Interviewer: What is the target, and where does the binder sit?

Designer: It is 30S ribosomal protein S6, from a fungus of uncertain classification. The binder, a nanobody, lies across its beta strands and reaches the adjoining loops.

Interviewer: The target sequence is: MPFYELVCISRARLSEPNLADLLRKTATQVMERGGVVRGFENMGEQALPYRMKRHQTYHSEGRYWLMHFDANPNTLTTMDAKLRVDPRVIRHTFIKLGSKLEDVVARPDKT

The starting nanobody is: DVQLQASGGGSVQAGGSLRLSCVASQNISRFNLMGWYRQVPGSQRERVALIGNDGTSYAGSVEGRFTISRDNAKNSIYLQMNNLKPEDSAVYYCRAGDDPNYWGQGTQVTVSS

Folding the sequences together gives this model.
């Protein structure tokens, strides 16, 4: 099962519960299809490098966050479709970090 | 099409320092996120550090020892690596972009005790 990093930029100033809902729904899509969510990381709100138009609105800042997960490639298709239509999401990208289970089991270190 | 050139790797003793550089062939101000990843043979790539416009993210194993920085005027990002440990030995790759992703060729870091 391949290992991925999702990089996501959400609208700035989402309430804490609203951001948590987005993260939970994204994680649920992975787990419902037999994947494993390894974790999330919040990179905070940042100015965007250029103004972006998304869902009929221009954005100059956003909330950057990451999710690390293991999933079949077909799961990415579903995740991509959901993220594209979510009005809270400005941009998202999947990065493949590993292609096989041995890559995943080699990740954990002592301590 | 973007090309990334990573450099600055080498051999050092534990406790030493290195500074990695990644120079892009195009203006990096267009990228939302850039960063450094590392890989030992037979393992998955590991996120080391990411930088957006100004916000950063570090792997727990390197936090406090490594610093990522960005210089848009020089189309470069850097990784200052201090207090190096043998477990930091890997090929370090820089990455930029969000569709498509662009990867550098990597630079070897070897830390001996």
């Amino acid at each position: 099962m391949p290992f991925y990093e999702l990089v996501c930029i959400s609208r700035a100033r989402l309430s804490e519960p609203n951001l948590a809902d987005l993260l939970r729904k994204t994680a649920t899509q992975v787990m419902e299809r037999g994947g494993v969510v390894r974790g999330f990381e919040n990179m905070g709100e940042q100015a965007l490098p250029y103004r972006m138009k998304r869902h009929q609105t221009y954005h100059s800042e956003g909330r950057y966050w990451l999710m690390h997960f293991d999933a079949n490639p077909n799961t990415l298709t579903t995740m991509d479709a959901k993220l594209r239509v979510d009005p809270r999401v400005i941009r998202h990208t999947f990065i493949k970090l590993g292609s096989k289970l041995e890559d995943v089991v080699a990740r954990p270190d002592k301590t | 099409d973007v090309q990334l050139q990573a450099s600055g790797g080498g051999s050092v003793q534990a406790g030493g320092s290195l500074r990695l550089s990644c120079v892009a062939s195009q203006n990096i101000s267009r990228f939302n996120l850039m960063g450094w990843y590392r890989q030992v043979p037979g393992s998955q790539r590991e996120r080391v550090a990411l930088i957006g416009n100004d916000g950063t993210s570090y792997a727990g194993s390197v936090e406090g020892r490594f610093t990522i920085s960005r210089d848009n005027a020089k189309n470069s990002i850097y990784l200052q690596m201090n207090n190096l440990k043998p477990e930091d030995s890997a090929v370090y790759y820089c990455r930029a972009g969000d569709d498509p992703n662009y990867w550098g060729q990597g630079t070897q870091v070897t830390v001996s005790s």

What holds them together?

Designer: All structures and binding outcomes here come from computation, not measurement. Numbering runs sequentially along each chain, without an antibody scheme. The binder's CDR1 loop rests against target Val7, Ile9 and Tyr64, CDR2 meets target Glu41, Met43, Gln46 and Leu66, and CDR3 follows target Arg91 to Ile95. The framework also engages target Glu5 and Leu97.

Interviewer: What does Arg95Pro do in the binder's CDR3?

Designer: It is predicted to be severely damaging. The arginine lies against target Ile95, whereas the proline variant has no reliable placement on the target. Proline restricts the backbone and lacks an amide hydrogen, so it may distort the base of the loop. Arginine stays.

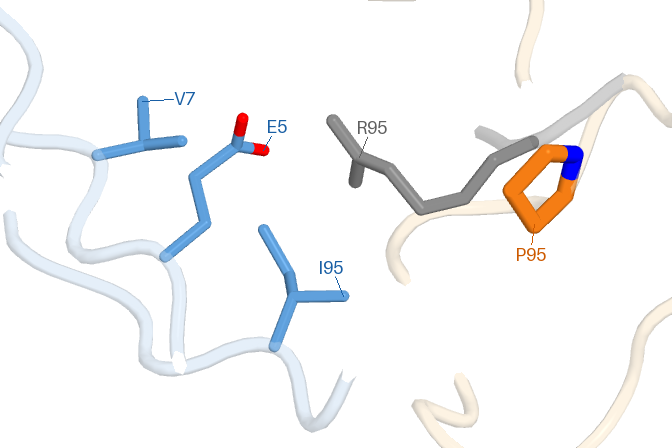
Arg95Pro laid onto the earlier pose, with the old side chain gray, the new one orange, and target Glu5, Val7 and Ile95 blue. Here and below, any dashes link polar atoms that lie close in one sampled model; only those that persist from model to model count as bonds in the text.

Interviewer: And Gly52Ala, in CDR2?

Designer: This variant is predicted to bind more tightly. Glycine only grazes target Met43 and Gln46, while alanine settles against target Gln46 and Tyr64. Its methyl group probably fills a small gap, outweighing a lost hydrogen bond from binder Asn53 to the backbone of target Ala47. This becomes the best design so far.

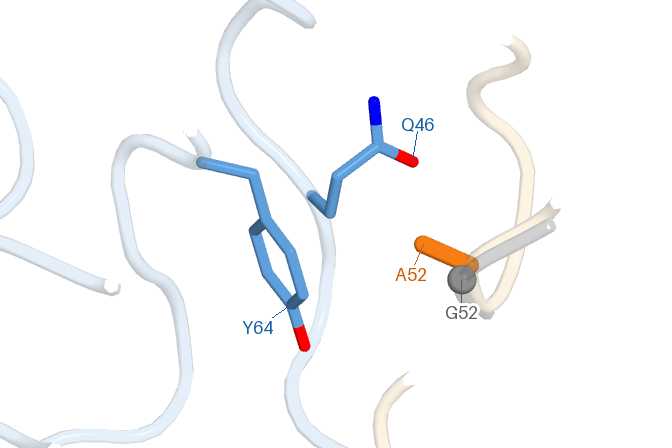
Gly52Ala beside target Gln46 and Tyr64.

Interviewer: With Ala52 in place, what about Phe31Leu in CDR1?

Designer: The predicted effect is negative. Both side chains merely brush target Pro49, so the contacts do not explain the loss. The edit is dropped.

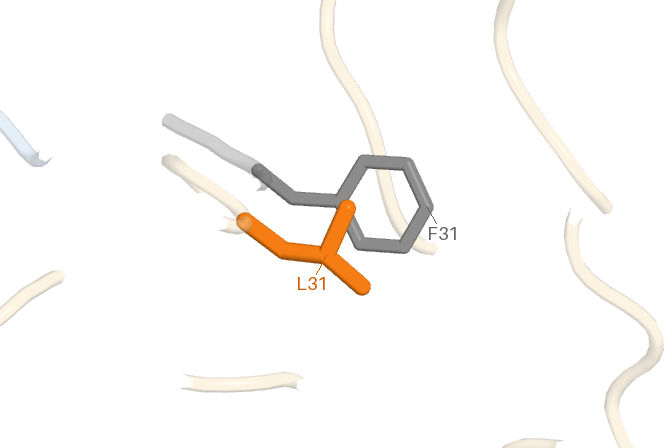
Phe31Leu, with no target residue near enough to draw.

Interviewer: How does Leu33Thr fare, in the same loop?

Designer: It is predicted to be tolerated, without a gain. Leucine touches target Val7 and Met43, while the smaller threonine touches target Tyr64. Elsewhere, binder Arg47 gains a salt bridge to target Glu5, and binder Asn32 loses its hydrogen bond to target Tyr64. Such exchanges may cancel out, and leucine stays.

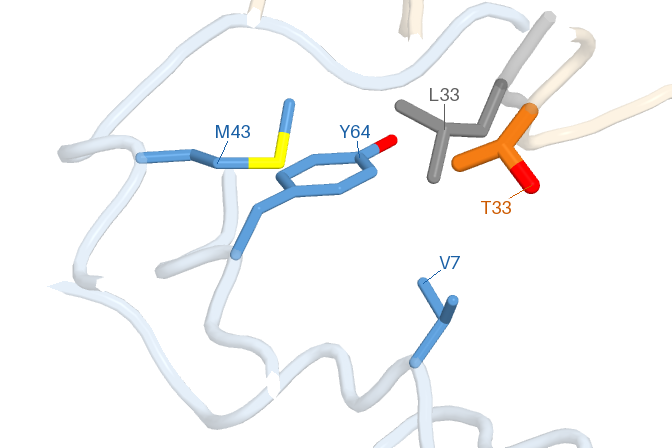
Leu33Thr among target Val7, Met43 and Tyr64.

Interviewer: What about Asp98Ser in CDR3?

Designer: Predicted affinity is about the same. Serine gives up the salt bridge to target Arg91, keeps the backbone hydrogen bond to target Thr93 and adds contact with target Val7. The charge pair therefore seems replaceable, although aspartate is retained.

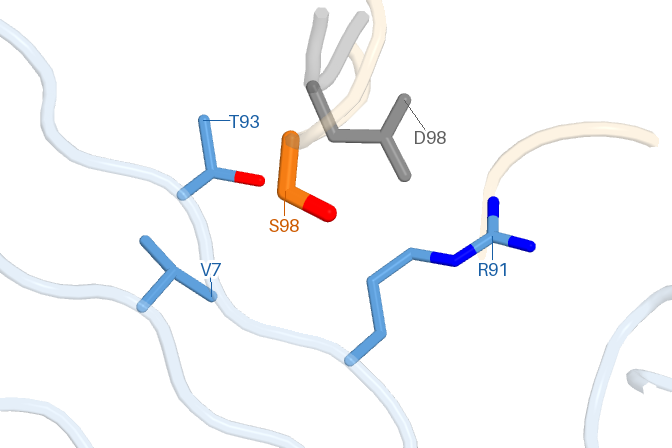
Asp98Ser with target Val7, Arg91 and Thr93.

Interviewer: Suppose CDR2 takes Gly55Ser, Ser57Thr and Tyr58Glu together.

Designer: That is expected to reduce affinity. Binder Gly55 and Asp54 had backbone hydrogen bonds to target Gln46. Both disappear, and Ser55 bonds to the backbone of target Met43. Thr57 preserves serine's contacts, and Glu58 finds no lasting partner. The loop may be rearranging, but this variant cannot single out a cause, and it is set aside.

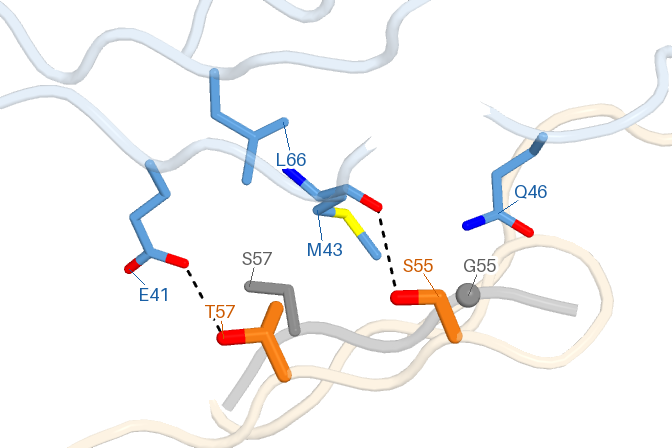
Ser57Thr and Gly55Ser near target Glu41, Met43, Gln46 and Leu66.

Interviewer: What happens with Leu50Lys in CDR2?

Designer: It is predicted to bind far more weakly. Leucine nestles against target Met43 and Leu66. Lysine still touches Leu66 and even forms a salt bridge with target Glu5, but loses Met43. Burying a charge on this hydrophobic patch probably costs more than the bridge returns, so leucine stays.

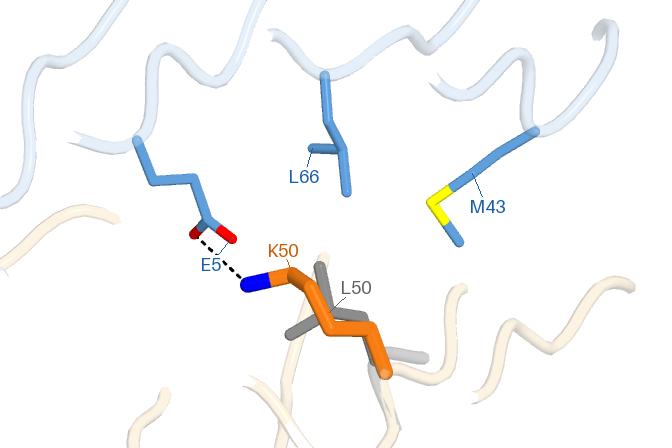
Leu50Lys with target Glu5, Met43 and Leu66.

Interviewer: And Asn32Thr in CDR1, with Ala52Arg and Tyr58Phe in CDR2?

Designer: The combination is predicted to be damaging and is not kept. Thr32 holds on to target Ile9 and Pro49, Arg52 adds a hydrogen bond to the backbone of target Met43, and Phe58 makes no persistent contact. Binder Ser57 loses its bond to target Glu41. The long arginine might crowd CDR2, though its share is not isolated.

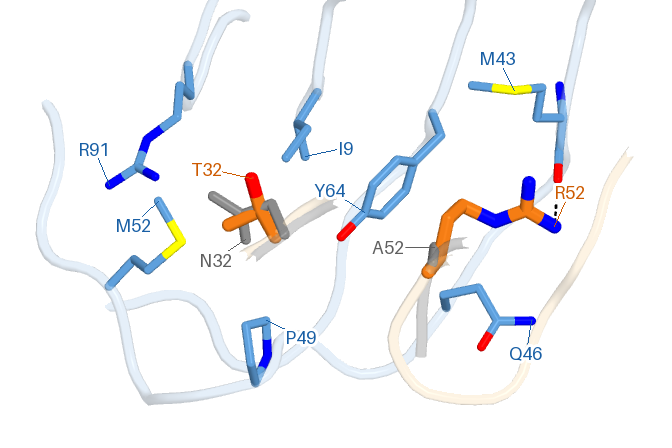
Asn32Thr and Ala52Arg amid target Ile9, Met43, Gln46, Pro49 and Tyr64.

Interviewer: What about Ala52Tyr alone?

Designer: The predicted effect is strongly negative. Tyrosine keeps alanine's partners and adds target Met43, but binder Leu50 parts from target Leu66, and binder Asn32 loses its hydrogen bond to target Tyr64. The space seems to fit a methyl group, with a ring pushing its neighbours away. Alanine stays.

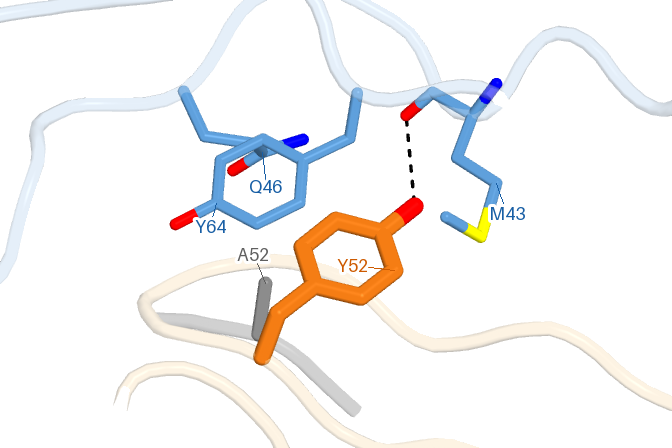
Ala52Tyr beside target Met43, Gln46 and Tyr64.

Interviewer: How does Asn101Ile do in CDR3?

Designer: It is predicted to be neutral and is not carried forward. Either residue leans on target Ile95, but with isoleucine, binder Arg95 loses its own contact there. A greasier side chain may simply redistribute the packing.

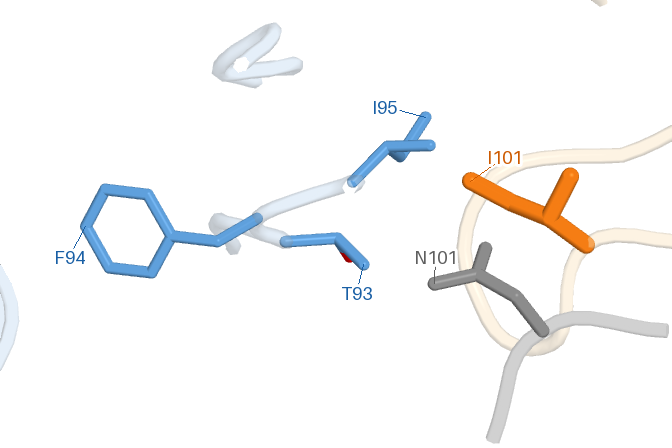
Asn101Ile alongside target Thr93, Phe94 and Ile95.

Interviewer: What of Phe31Thr, Asn32Arg and Tyr58Asn, across CDR1 and CDR2?

Designer: They are expected to reduce affinity sharply. Binder Asn32 sits among target Ile9, Pro49 and Tyr64, whereas Arg32 finds no stable contact, and the nanobody shifts. The other two positions had little contact to lose. Arginine plausibly suits that largely nonpolar patch poorly, but the edits come together, and all are dropped.

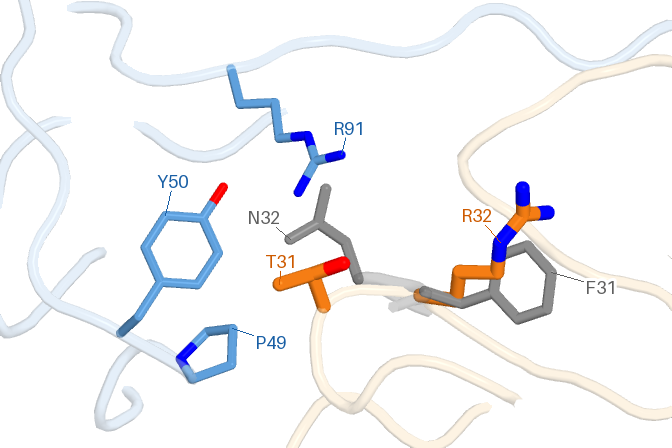
Asn32Arg and Phe31Thr, with the old binder laid onto the new pose, near target Pro49, Tyr50 and Arg91.

Interviewer: And Leu50Asp in CDR2?

Designer: It is predicted to be highly damaging. Leucine's fit against target Met43 and Leu66 gives way to a complex that cannot be placed with confidence. Both charges fare badly here, suggesting that this position needs a hydrophobic side chain. Leucine remains.

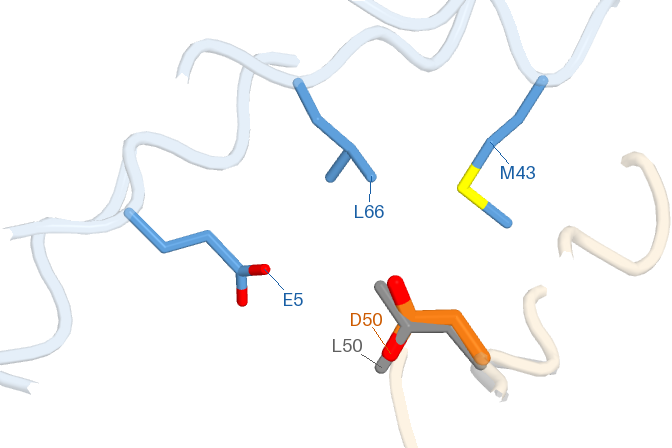
Leu50Asp laid onto the earlier pose, with target Glu5, Met43 and Leu66.

Interviewer: What does Gly55Tyr do, further along that loop?

Designer: The variant is predicted to bind more weakly. Tyrosine hydrogen bonds to target Glu41 and touches target Met43, but the backbone bonds from binder positions 54 and 55 to target Gln46 vanish. Glycine may permit a turn that larger residues disfavor, and it stays.

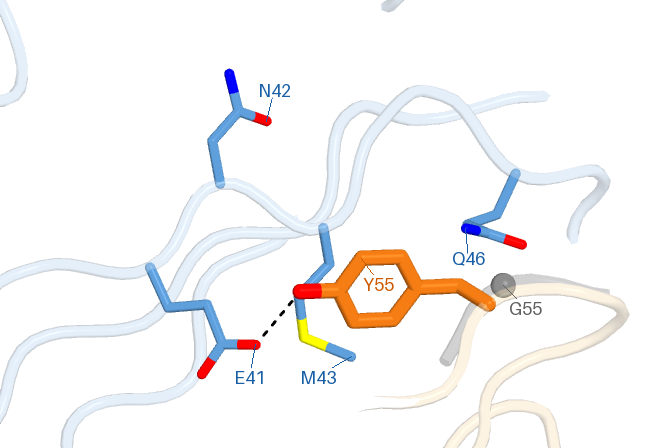
Gly55Tyr near target Glu41, Asn42, Met43 and Gln46.

Interviewer: How about one edit in each loop: Phe31Met, Gly55Ser and Arg95Ile?

Designer: The predicted effect is negative. Met31 scarcely reaches target Pro49, Ser55 hydrogen bonds to target Gln46, and the new isoleucine still meets target Ile95. Binder Asn32 loses its bond to target Tyr64, while other contacts appear. The contacts offer no clear cause, and the variant is set aside.

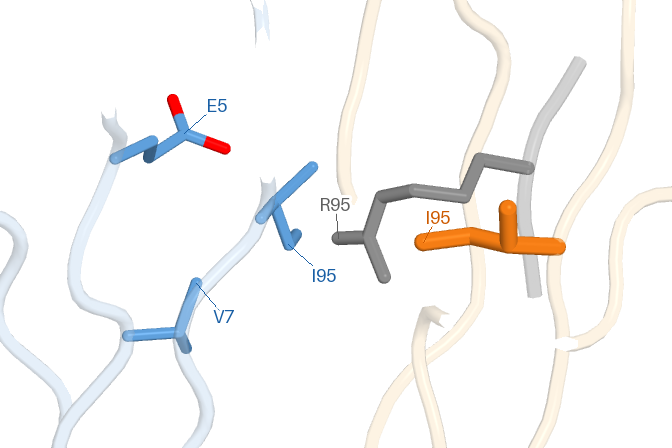
Arg95Ile with target Glu5, Val7 and Ile95.

Interviewer: What about Ser57Thr by itself, in CDR2?

Designer: It is predicted to be advantageous. Both residues hydrogen bond to target Glu41 and rest on target Met43, so the contacts alone do not explain it. Threonine's extra methyl may tighten the fit or steady the hydroxyl. The earlier loss with Gly55Ser and Tyr58Glu thus probably stems from those edits or the combination. Thr57 joins Ala52 in the best design so far.

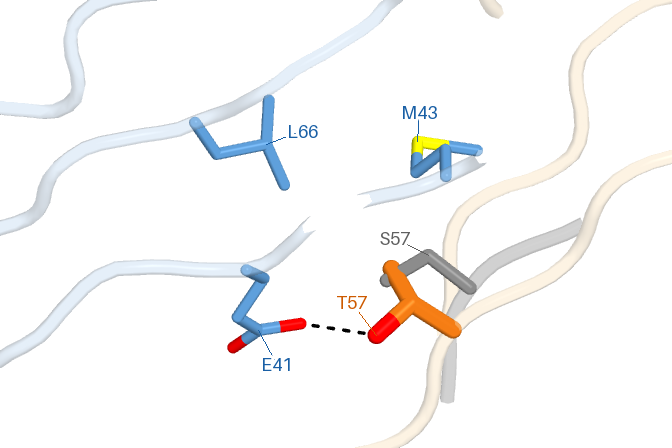
Ser57Thr beside target Glu41, Met43 and Leu66.

Interviewer: And Thr57Arg from there?

Designer: That is expected to reduce affinity. Arginine trades the hydrogen bond to target Glu41 for one to the backbone of target Asn42, and binder Ala52 loses its packing. A short hydroxyl side chain seems to fit better than a long positive one, even beside a glutamate. Threonine stays.

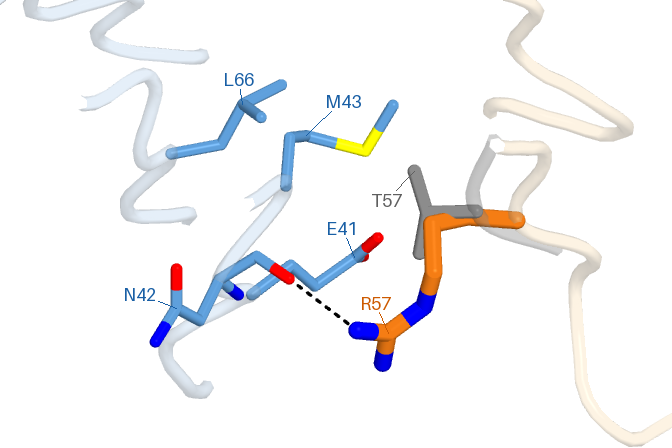
Thr57Arg with target Glu41, Asn42, Met43 and Leu66.

Interviewer: What does Asp54Asn do in CDR2?

Designer: It is predicted to be tolerated, with little change. The hydrogen bond to target Gln46 comes from the binder's backbone and survives, which may be why the charge matters little. Aspartate is kept.

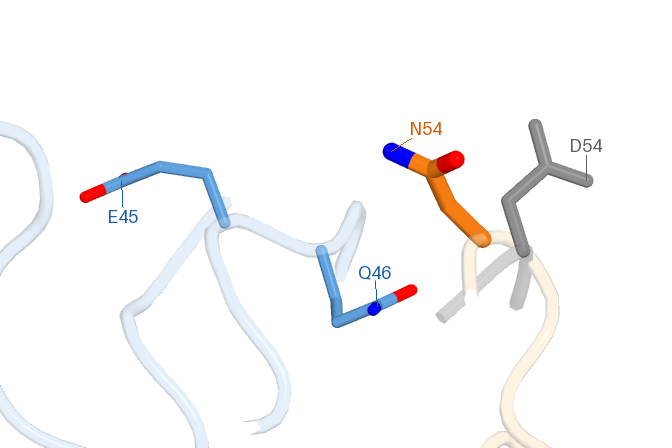
Asp54Asn next to target Glu45 and Gln46.

Interviewer: How about Phe31Met and Asn32Leu in CDR1, with Asn101His in CDR3?

Designer: Together they are expected to enhance affinity, and all are kept. Leu32 retains target Ile9 and Pro49, adds target Met52 and Arg91, and bonds to target Tyr64 through its backbone. His101 rests on target Ile95, which asparagine only skims in the preceding design, while Met31 remains peripheral. Leucine plausibly fills the nonpolar patch better, but no edit can be credited alone.

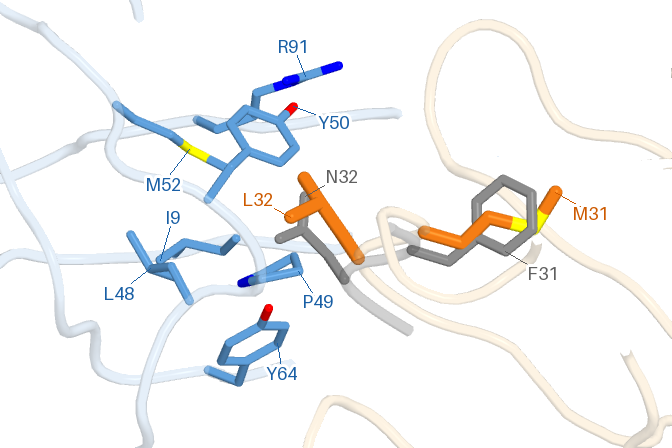
Asn32Leu and Phe31Met among target Ile9, Pro49, Met52, Tyr64 and Arg91.

Interviewer: Which design is best overall?

Designer: The one carrying Phe31Met, Asn32Leu, Gly52Ala, Ser57Thr and Asn101His. It is predicted to bind far more tightly than the start, with a confidently modelled interface.

Its sequence is: DVQLQASGGGSVQAGGSLRLSCVASQNISRMLLMGWYRQVPGSQRERVALIANDGTTYAGSVEGRFTISRDNAKNSIYLQMNNLKPEDSAVYYCRAGDDPHYWGQGTQVTVSS

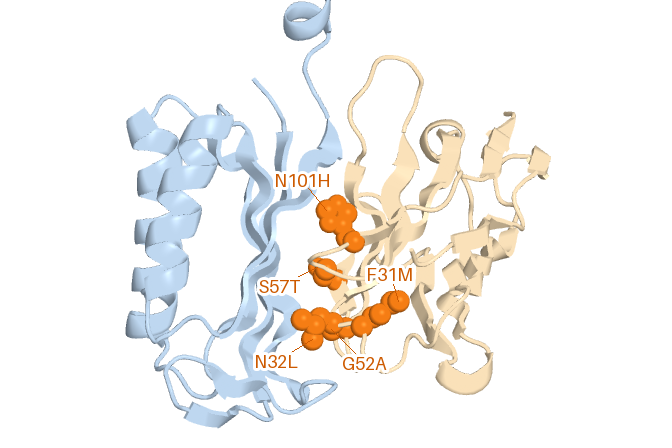
The final complex, with the target pale blue, the binder pale orange and the side chains that differ from the start as orange spheres.

Interviewer: So what does this target want from a binder?

Designer: The predictions favor hydrophobic packing on the strands, bordered by hydrogen bonds. In CDR2, that means Leu50 on target Leu66, a small Ala52 on target Tyr64, Thr57 bonding to target Glu41, and Gly55 letting the backbone meet target Gln46. Binder Leu32 and His101 are favored as part of a group with Met31.

Binder Arg95 pairs with target Glu5 and lies on target Ile95. Framework Tyr37, Arg45 and Trp103 gather around target Leu97, though no variant tests them. Binder positions 33, 54, 98 and 101 each tolerate a substitution.

The predictions disfavor charge at binder position 50, bulk at 52 or 55, arginine at 57, proline at 95 and possibly arginine at 32. A new salt bridge or hydrogen bond does not ensure a predicted gain, and modest additions that preserve the neighbouring fit tend to do better.